Student: A lone aspartate sits among leucines at this site on a SagB/ThcOx family dehydrogenase from Massilia eburnea.

The target is: MSMVDILRRRCSQRTFAPASLPLYQLSRLLWAAAGYNRPDHRTAPSAYNNQETDVYVALKEGLYCYDAGLNLLLNVNAEDIRHLTGTQDFVADAPVNLIFVADLARMQLVEPDEMLQMAAIAAGCMSQNVALMCAAEGLASVPRALIDRERLAAAMGLGLNQHILLAQSIGEPMPARANGAGA

The 71-residue starting minibinder is: MEDDDSYIISVDPSNRKKPKLYAQNKETGKTIIFLWPDLNGDELLEKAKKKYSEEVVKLLEKVIEEYKKLQ

A model of the two together, with the target as the first chain:
């Protein structure tokens, strides 16, 4: 499948089958977001290679943080917080919700009043990599900014330097016929 | 150090392509899910020792050991 074909397929989809994603798919999506495709450099760019954005994964079985170097998810807590990852109803229905969190303490050579803007640009690149991978693999995804960030940050135990930039819901698409819509 | 009684190591075969590899310290609740498949286990343990506590390193070690049994 060509890159042009993938770009033609990419779209925001907000209806998800309840099935969990296989770990190999989740691993590829996380790698697309924040993985290393060469030593000390991520697939997505960041200002001065600060790599300031961490990817958290909200699953039915708990909240995890992705460590790309070790290719693992480290548990943050055991609570299903998917319903907190956005203000829209469908977020709790998605089997995977990614949360992009900048740690401003990791940002070097960026003026304080520009840090969030530069981090948001980088997180957008990360989220788009995920969306393209989803399109290539037949998965539904939608990036989201409608988030009660204060409530979500408290539930995640985030510190003062950590800022939620956006979230992204991911799952197998729900066919229109399965939802009672026409074929 | 062998402390298998202090850890829960679980393999969930319901994922037909790759089983879910999970490790938890029963005393602290610290938990990892190993996402493999593209990494060398010995290199992973060396990197983990530089970044994480001995508790996390032991969880990863047990997960890698259990993964090898599935090969």
């Amino acid at each position: 499948m060509s890159m042009v074909d993938i770009l033609r397929r990419r779209c925001s989809q907000r209806t998800f089958a309840p099935a969990s994603l296989p770990l190999y798919q989740l691993s590829r999506l996380l790698w697309a977001a924040a993985g290393y495709n060469r030593p000390d450099h991520r697939t997505a760019p960041s200002a001065y290679n600060n790599q300031e954005t961490d990817v958290y994964v909200a699953l039915k079985e708990g909240l995890y943080c992705y460590d790309a170097g070790l290719n693992l998810l480290l548990n943050v807590n055991a609570e299903d917080i998917r319903h907190l990852t956005g203000t829209q109803d469908f977020v709790a229905d998605a089997p995977v919700n990614l949360i992009f969190v900048a740690d401003l303490a990791r940002m070097q050579l960026v003026e304080p009043d520009e840090m969030l803007q530069m981090a948001a640009i980088a997180a957008g690149c990360m989220s788009q990599n995920v969306a393209l991978m989803c399109a290539a693999e037949g998965l539904a995804s939608v990036p989201r900014a409608l988030i009660d960030r204060e409530r979500l940050a408290a539930a995640m135990g985030l510190g003062l330097n950590q800022h939620i930039l956006l979230a992204q819901s991911i799952g197998e698409p729900m066919p229109a016929r399965a939802n009672g819509a026409g074929a | 150090m062998e402390d298998d009684d202090s850890y829960i190591i679980s393999v969930d075969p319901s994922n037909r392509k790759k089983p879910k590899l999970y490790a938890q310290n029963k005393e602290t609740g610290k938990t990892i899910i190993f996402l493999w498949p593209d990494l060398n286990g010995d290199e992973l343990l060396e990197k983990a020792k530089k970044k994480y506590s001995e508790e996390v390193v032991k969880l990863l070690e047990k997960v890698i050991e259990e993964y090898k049994k599935l090969q």

How do they meet?

Tutor: All structures and binding effects here are predicted, not measured in a laboratory. The binder's third strand pairs with a target strand, its T31, I33 and neighbouring loop residue L35 making backbone hydrogen bonds to target N75, L73 and N71. Binder K51 and Y52 engage that aspartate, D67. Each mutant is compared with the parent, the best design so far.

Student: Could K18→L give the binder a tighter hold?

Tutor: No, the predicted hold stays similar. In this binder loop, lysine only grazes target Y24. Leucine rests against the ring, but that extra nonpolar contact seems to add little.

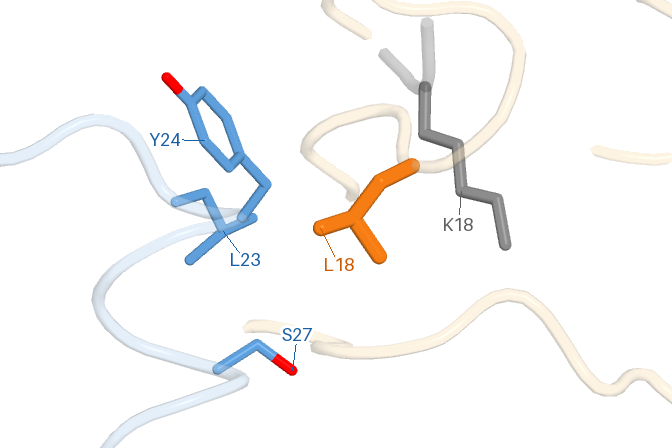
K18→L beside target L23, Y24 and S27, with the old side chain gray, the new one orange and target residues blue. Throughout, dashed lines are the polar contacts of just the one model drawn; the text counts only contacts that most of the models share.

Student: Gain, loss or no change from N15→F + K30→L?

Tutor: No change is predicted. Loop position 15 makes no lasting target contact with either residue, and strand position 30 skims target L74 before and after. Binder W36 and K47 pick up target Y24 and L70, without evident benefit.

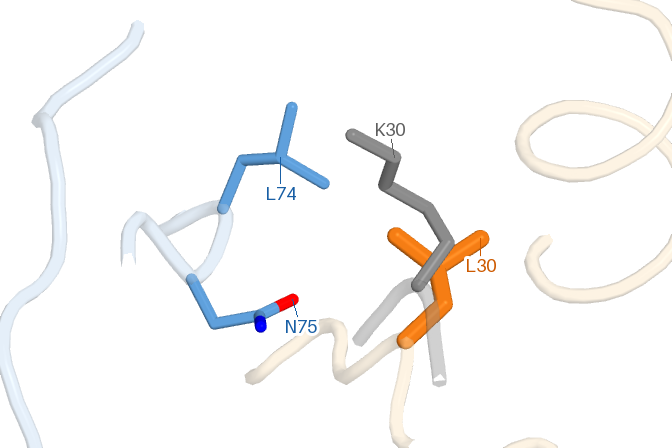
K30→L near target L74 and N75.

Student: Would N15→F + W36→Y bind less well than the parent?

Tutor: No, about as well by prediction, though the mutant's placement is uncertain. In the parent, N15 is off the interface and loop residue W36 brushes target S27 and N71; the replacements' contacts cannot be read reliably.

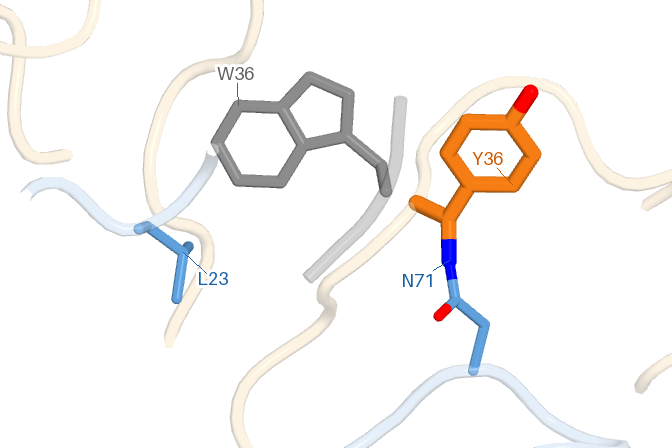
W36→Y with target L23 and N71.

Student: I need a binder at least as good as the parent. Does L35→I clear that bar?

Tutor: Yes, it is predicted to match it. Isoleucine keeps leucine's contacts with target S27, Y66, N71, L72 and L73, including the backbone bond, though binder I33 loses its packing against L73. A similarly sized aliphatic side chain apparently fits.

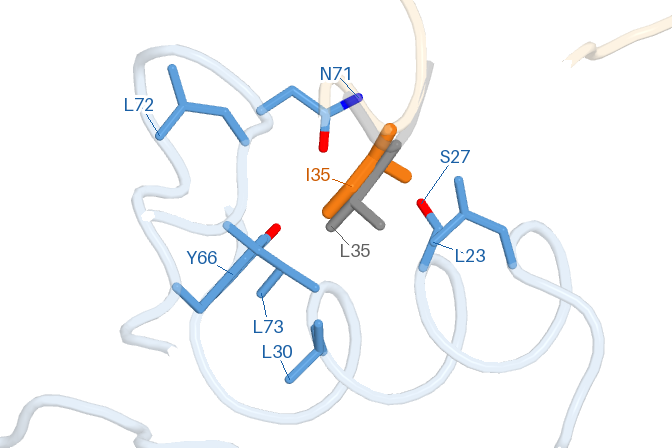
L35→I among target S27, Y66, N71, L72 and L73.

Student: How does K18→E affect recognition of the target?

Tutor: Predicted recognition improves, making this the new parent. Where lysine grazed Y24, glutamate lies against target P22 and L23 and hydrogen-bonds to the backbone of L23 and Y24. A carboxylate suits exposed amides near a helix's start, which may explain why it helps and leucine does not. The gain comes despite losing the K51 salt bridge to D67.

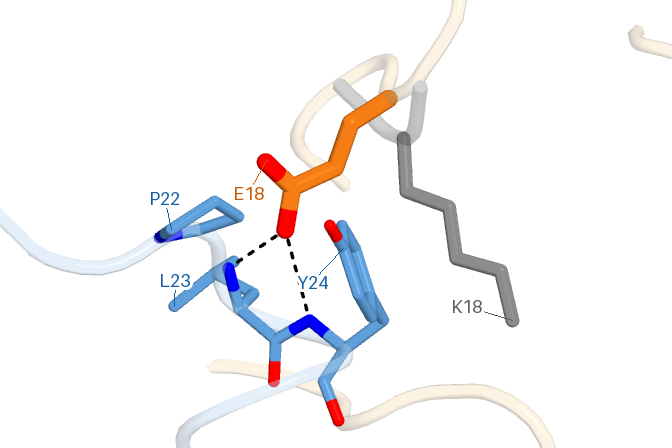
K18→E beside target P22, L23 and Y24.

Student: Does S14→T raise, lower or preserve binding?

Tutor: It preserves predicted binding. Neither residue at this loop position stays in touch with the target. Binder E18 loses its bond to the Y24 backbone, at no apparent cost.

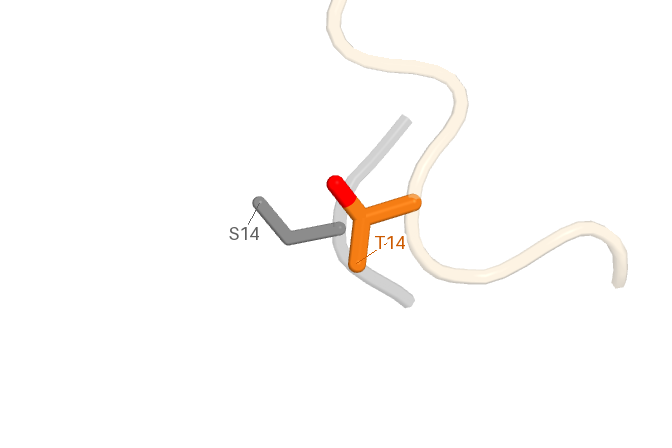
S14→T, with no target residue near enough to draw.

Student: Could I32→Y tighten the hold?

Tutor: No, a looser hold is predicted. Isoleucine on the pairing strand lies against target L72 and L74. A bulkier, polar-tipped ring may fit those leucines poorly, but the mutant has no reliable pose to confirm that.

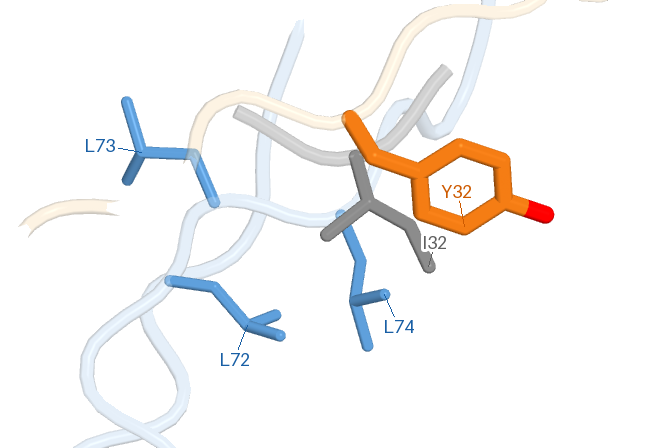
I32→Y facing target L72, L73 and L74.

Student: Gain, loss or no change from F34→L + D38→I?

Tutor: A predicted gain, and both carry forward. Strand position 34 keeps its contact with target L72, while loop position 38 gives up faint contacts with S27, W31 and N71. Binder K17 and K47 reach target Y24 and L70, and I32 loses its leucine contacts. Neither mutation can be credited alone.

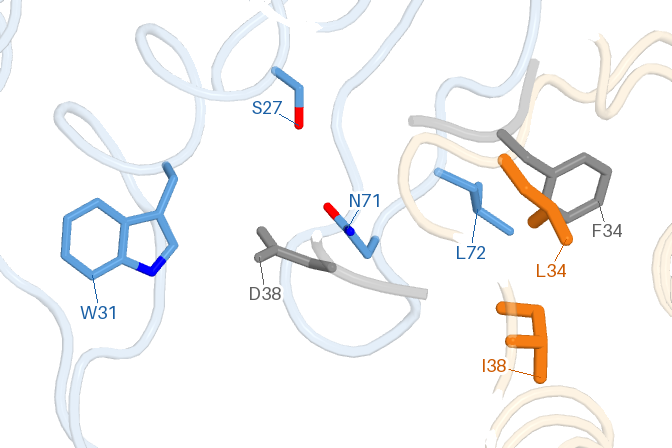
F34→L + D38→I with target S27, W31, N71 and L72.

Student: Would L35→Y bind less well than this parent?

Tutor: Yes, far less well in the prediction. Leucine nestles between the target helix, at L23 and S27, and the strand residues Y66 and N71 to L73. Tyrosine yields no trustworthy pose, plausibly because its rigid ring suits that space badly.

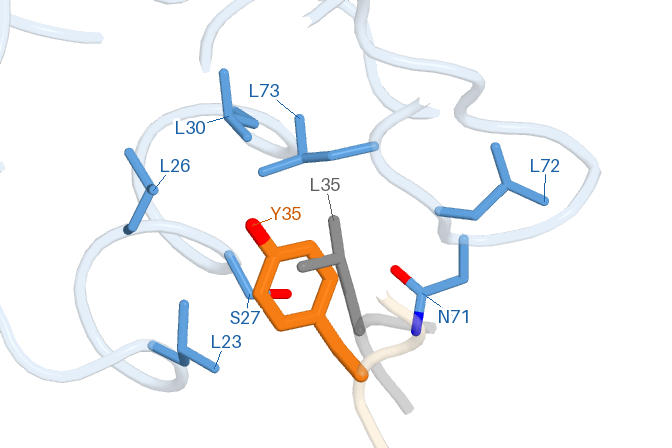
L35→Y among target L23, S27, L30, N71 and L73.

Student: Does L35→W at least match the parent?

Tutor: No, it is predicted to fall short. Tryptophan reaches target L30 and hydrogen-bonds to the L23 backbone, but leucine's backbone bond to N71 is gone. Its bulk may disturb the strand pairing, though why it suffers less than tyrosine is unclear.

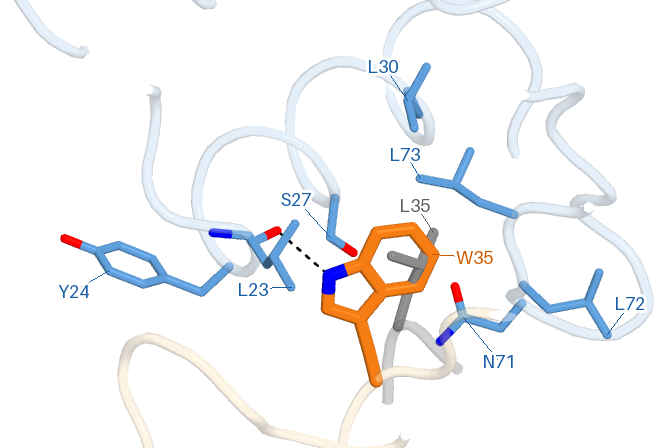
L35→W among target L23, S27, L30, N71 and L73.

Student: What does L34→Q + K51→Y do to recognition?

Tutor: Predicted recognition suffers badly, and no dependable pose emerges. In the parent, L34 touches target L72, and K51, on the first helix, forms a salt bridge with D67. One mutation makes a nonpolar contact polar and the other removes a charge; either or both could be responsible.

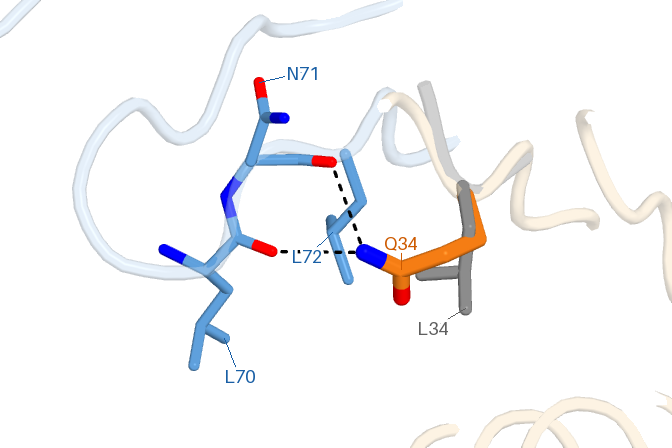
L34→Q near target L70, N71 and L72.

Student: Does L35→A raise, lower or preserve binding?

Tutor: It lowers predicted binding sharply. Alanine retains the backbone bond and contact with target N71 but loses L23, S27, Y66, L72 and L73. Taken together, the mutants here suggest a pocket that needs filling with a medium-sized aliphatic side chain.

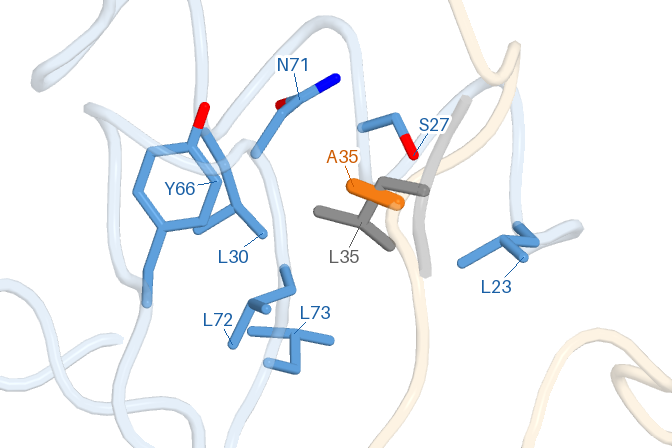
L35→A amid target L23, S27, Y66, N71, L72 and L73.

Student: Could K17→R strengthen the grip?

Tutor: No, the modelled grip stays similar. Both loop residues lean on target Y24, and arginine adds a hydrogen bond to it. An exposed bond may gain little over bonding to water.

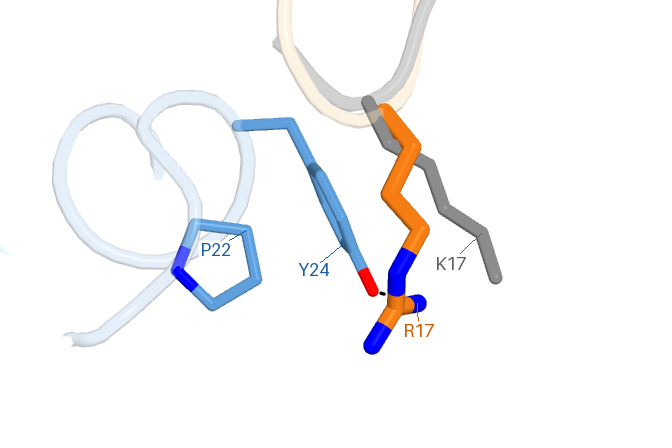
K17→R beside target P22 and Y24.

Student: Gain, loss or no change from I33→V?

Tutor: No change is expected. The shorter valine loses packing against target Y64 and L73 but keeps L23 and the backbone bond to L73. Those retained contacts, and valine's liking for strands, seem sufficient.

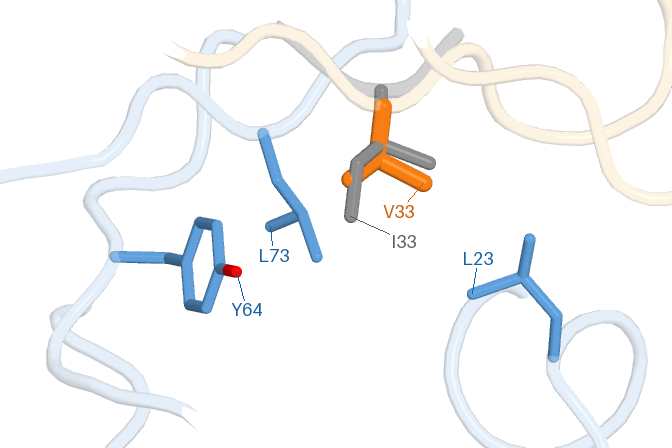
I33→V with target L23, Y64 and L73.

Student: Would K30→L alone bind less well than the parent?

Tutor: No, it is predicted to bind better, and it becomes the parent. Lysine packs against target L74, whereas leucine only skims L74 and N75. Binder I32 and L60 now meet target L72, so the benefit may be indirect. The neutral result alongside N15→F involves a different parent, so the two are not directly comparable.

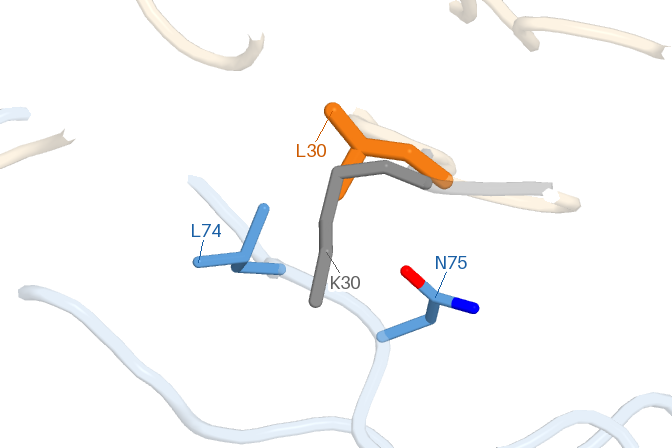
K30→L next to target L74 and N75.

Student: Is L60→I at least as good as that parent?

Tutor: Yes, it surpasses it in the prediction and is kept. Both residues, on the binder's second helix, touch target L72. Elsewhere, binder K17 gains packing and a backbone bond with target Y24. The different branching may shift the fit, but the local contact does not explain the gain.

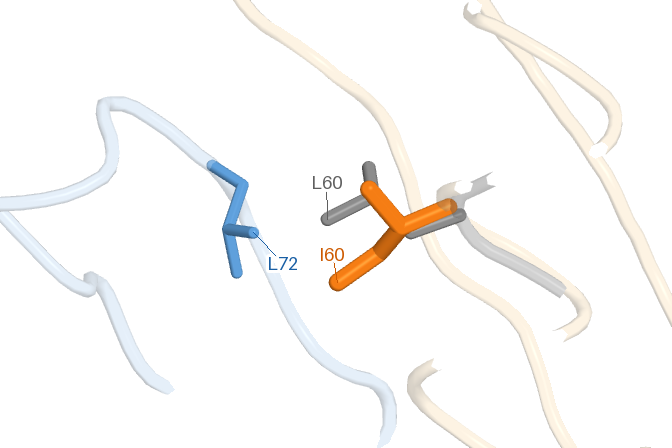
L60→I against target L72.

Student: How does K20→A affect recognition?

Tutor: Predicted recognition improves, so it is carried forward. This loop lysine has no stable target contact in the parent, whereas alanine sits against target L23. Binder D12 now packs against L23 and bonds to its backbone, and N15 replaces K17 on Y24. Removing a long, charged side chain probably lets the loop settle against the helix.

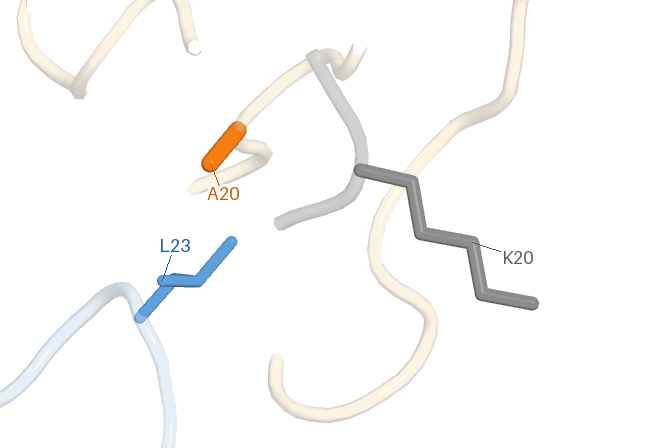
K20→A beside target L23.

Student: Does W36→G raise, lower or preserve binding?

Tutor: It lowers predicted binding greatly. With tryptophan, this position makes hydrogen bonds involving backbone to target S27 and N71; glycine scarcely reaches N71. Binder D12's bond to L23 and E18's salt bridge with R28 also disappear. Glycine may leave the loop too flexible, which would fit the apparent, though uncertain, tolerance of tyrosine.

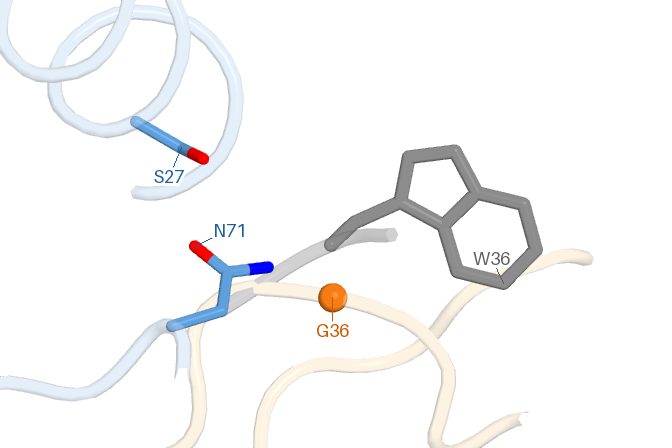
W36→G near target S27 and N71.

Student: Which design is best overall?

Tutor: The one carrying K18→E + K20→A + K30→L + F34→L + D38→I + L60→I. It is predicted to bind far better than the starting design, with a confidently modelled interface.

Its sequence is: MEDDDSYIISVDPSNRKEPALYAQNKETGLTIILLWPILNGDELLEKAKKKYSEEVVKLIEKVIEEYKKLQ

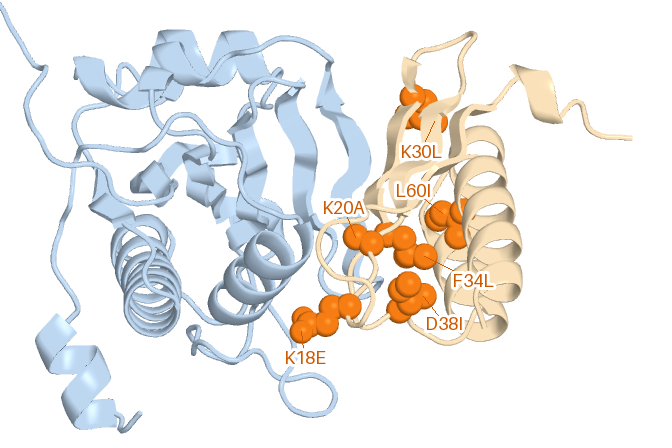
The final complex, with the target pale blue, the binder pale orange and side chains that differ from the start as orange spheres.

Student: What does this target want from a binder?

Tutor: The predictions favor backbone pairing with target N71, L73 and N75 through binder positions 35, 33 and 31. Position 35 wants leucine or isoleucine, 33 accepts isoleucine or valine, and 36 does well with tryptophan.

Around the target's L70, L72 and L74, they favor mostly aliphatic side chains, including binder L30, I32, L34, L44, V56 and I60. Binder K51 and Y52 supply charge and hydrogen bonding to target D67, though their individual worth is untested. Near the target helix, they favor a small alanine at 20 against L23 and glutamate at 18, which ends up paired with target R28.

They argue against aromatic rings or alanine at 35, tyrosine at 32, glycine at 36, and the combination of glutamine at 34 with tyrosine at 51.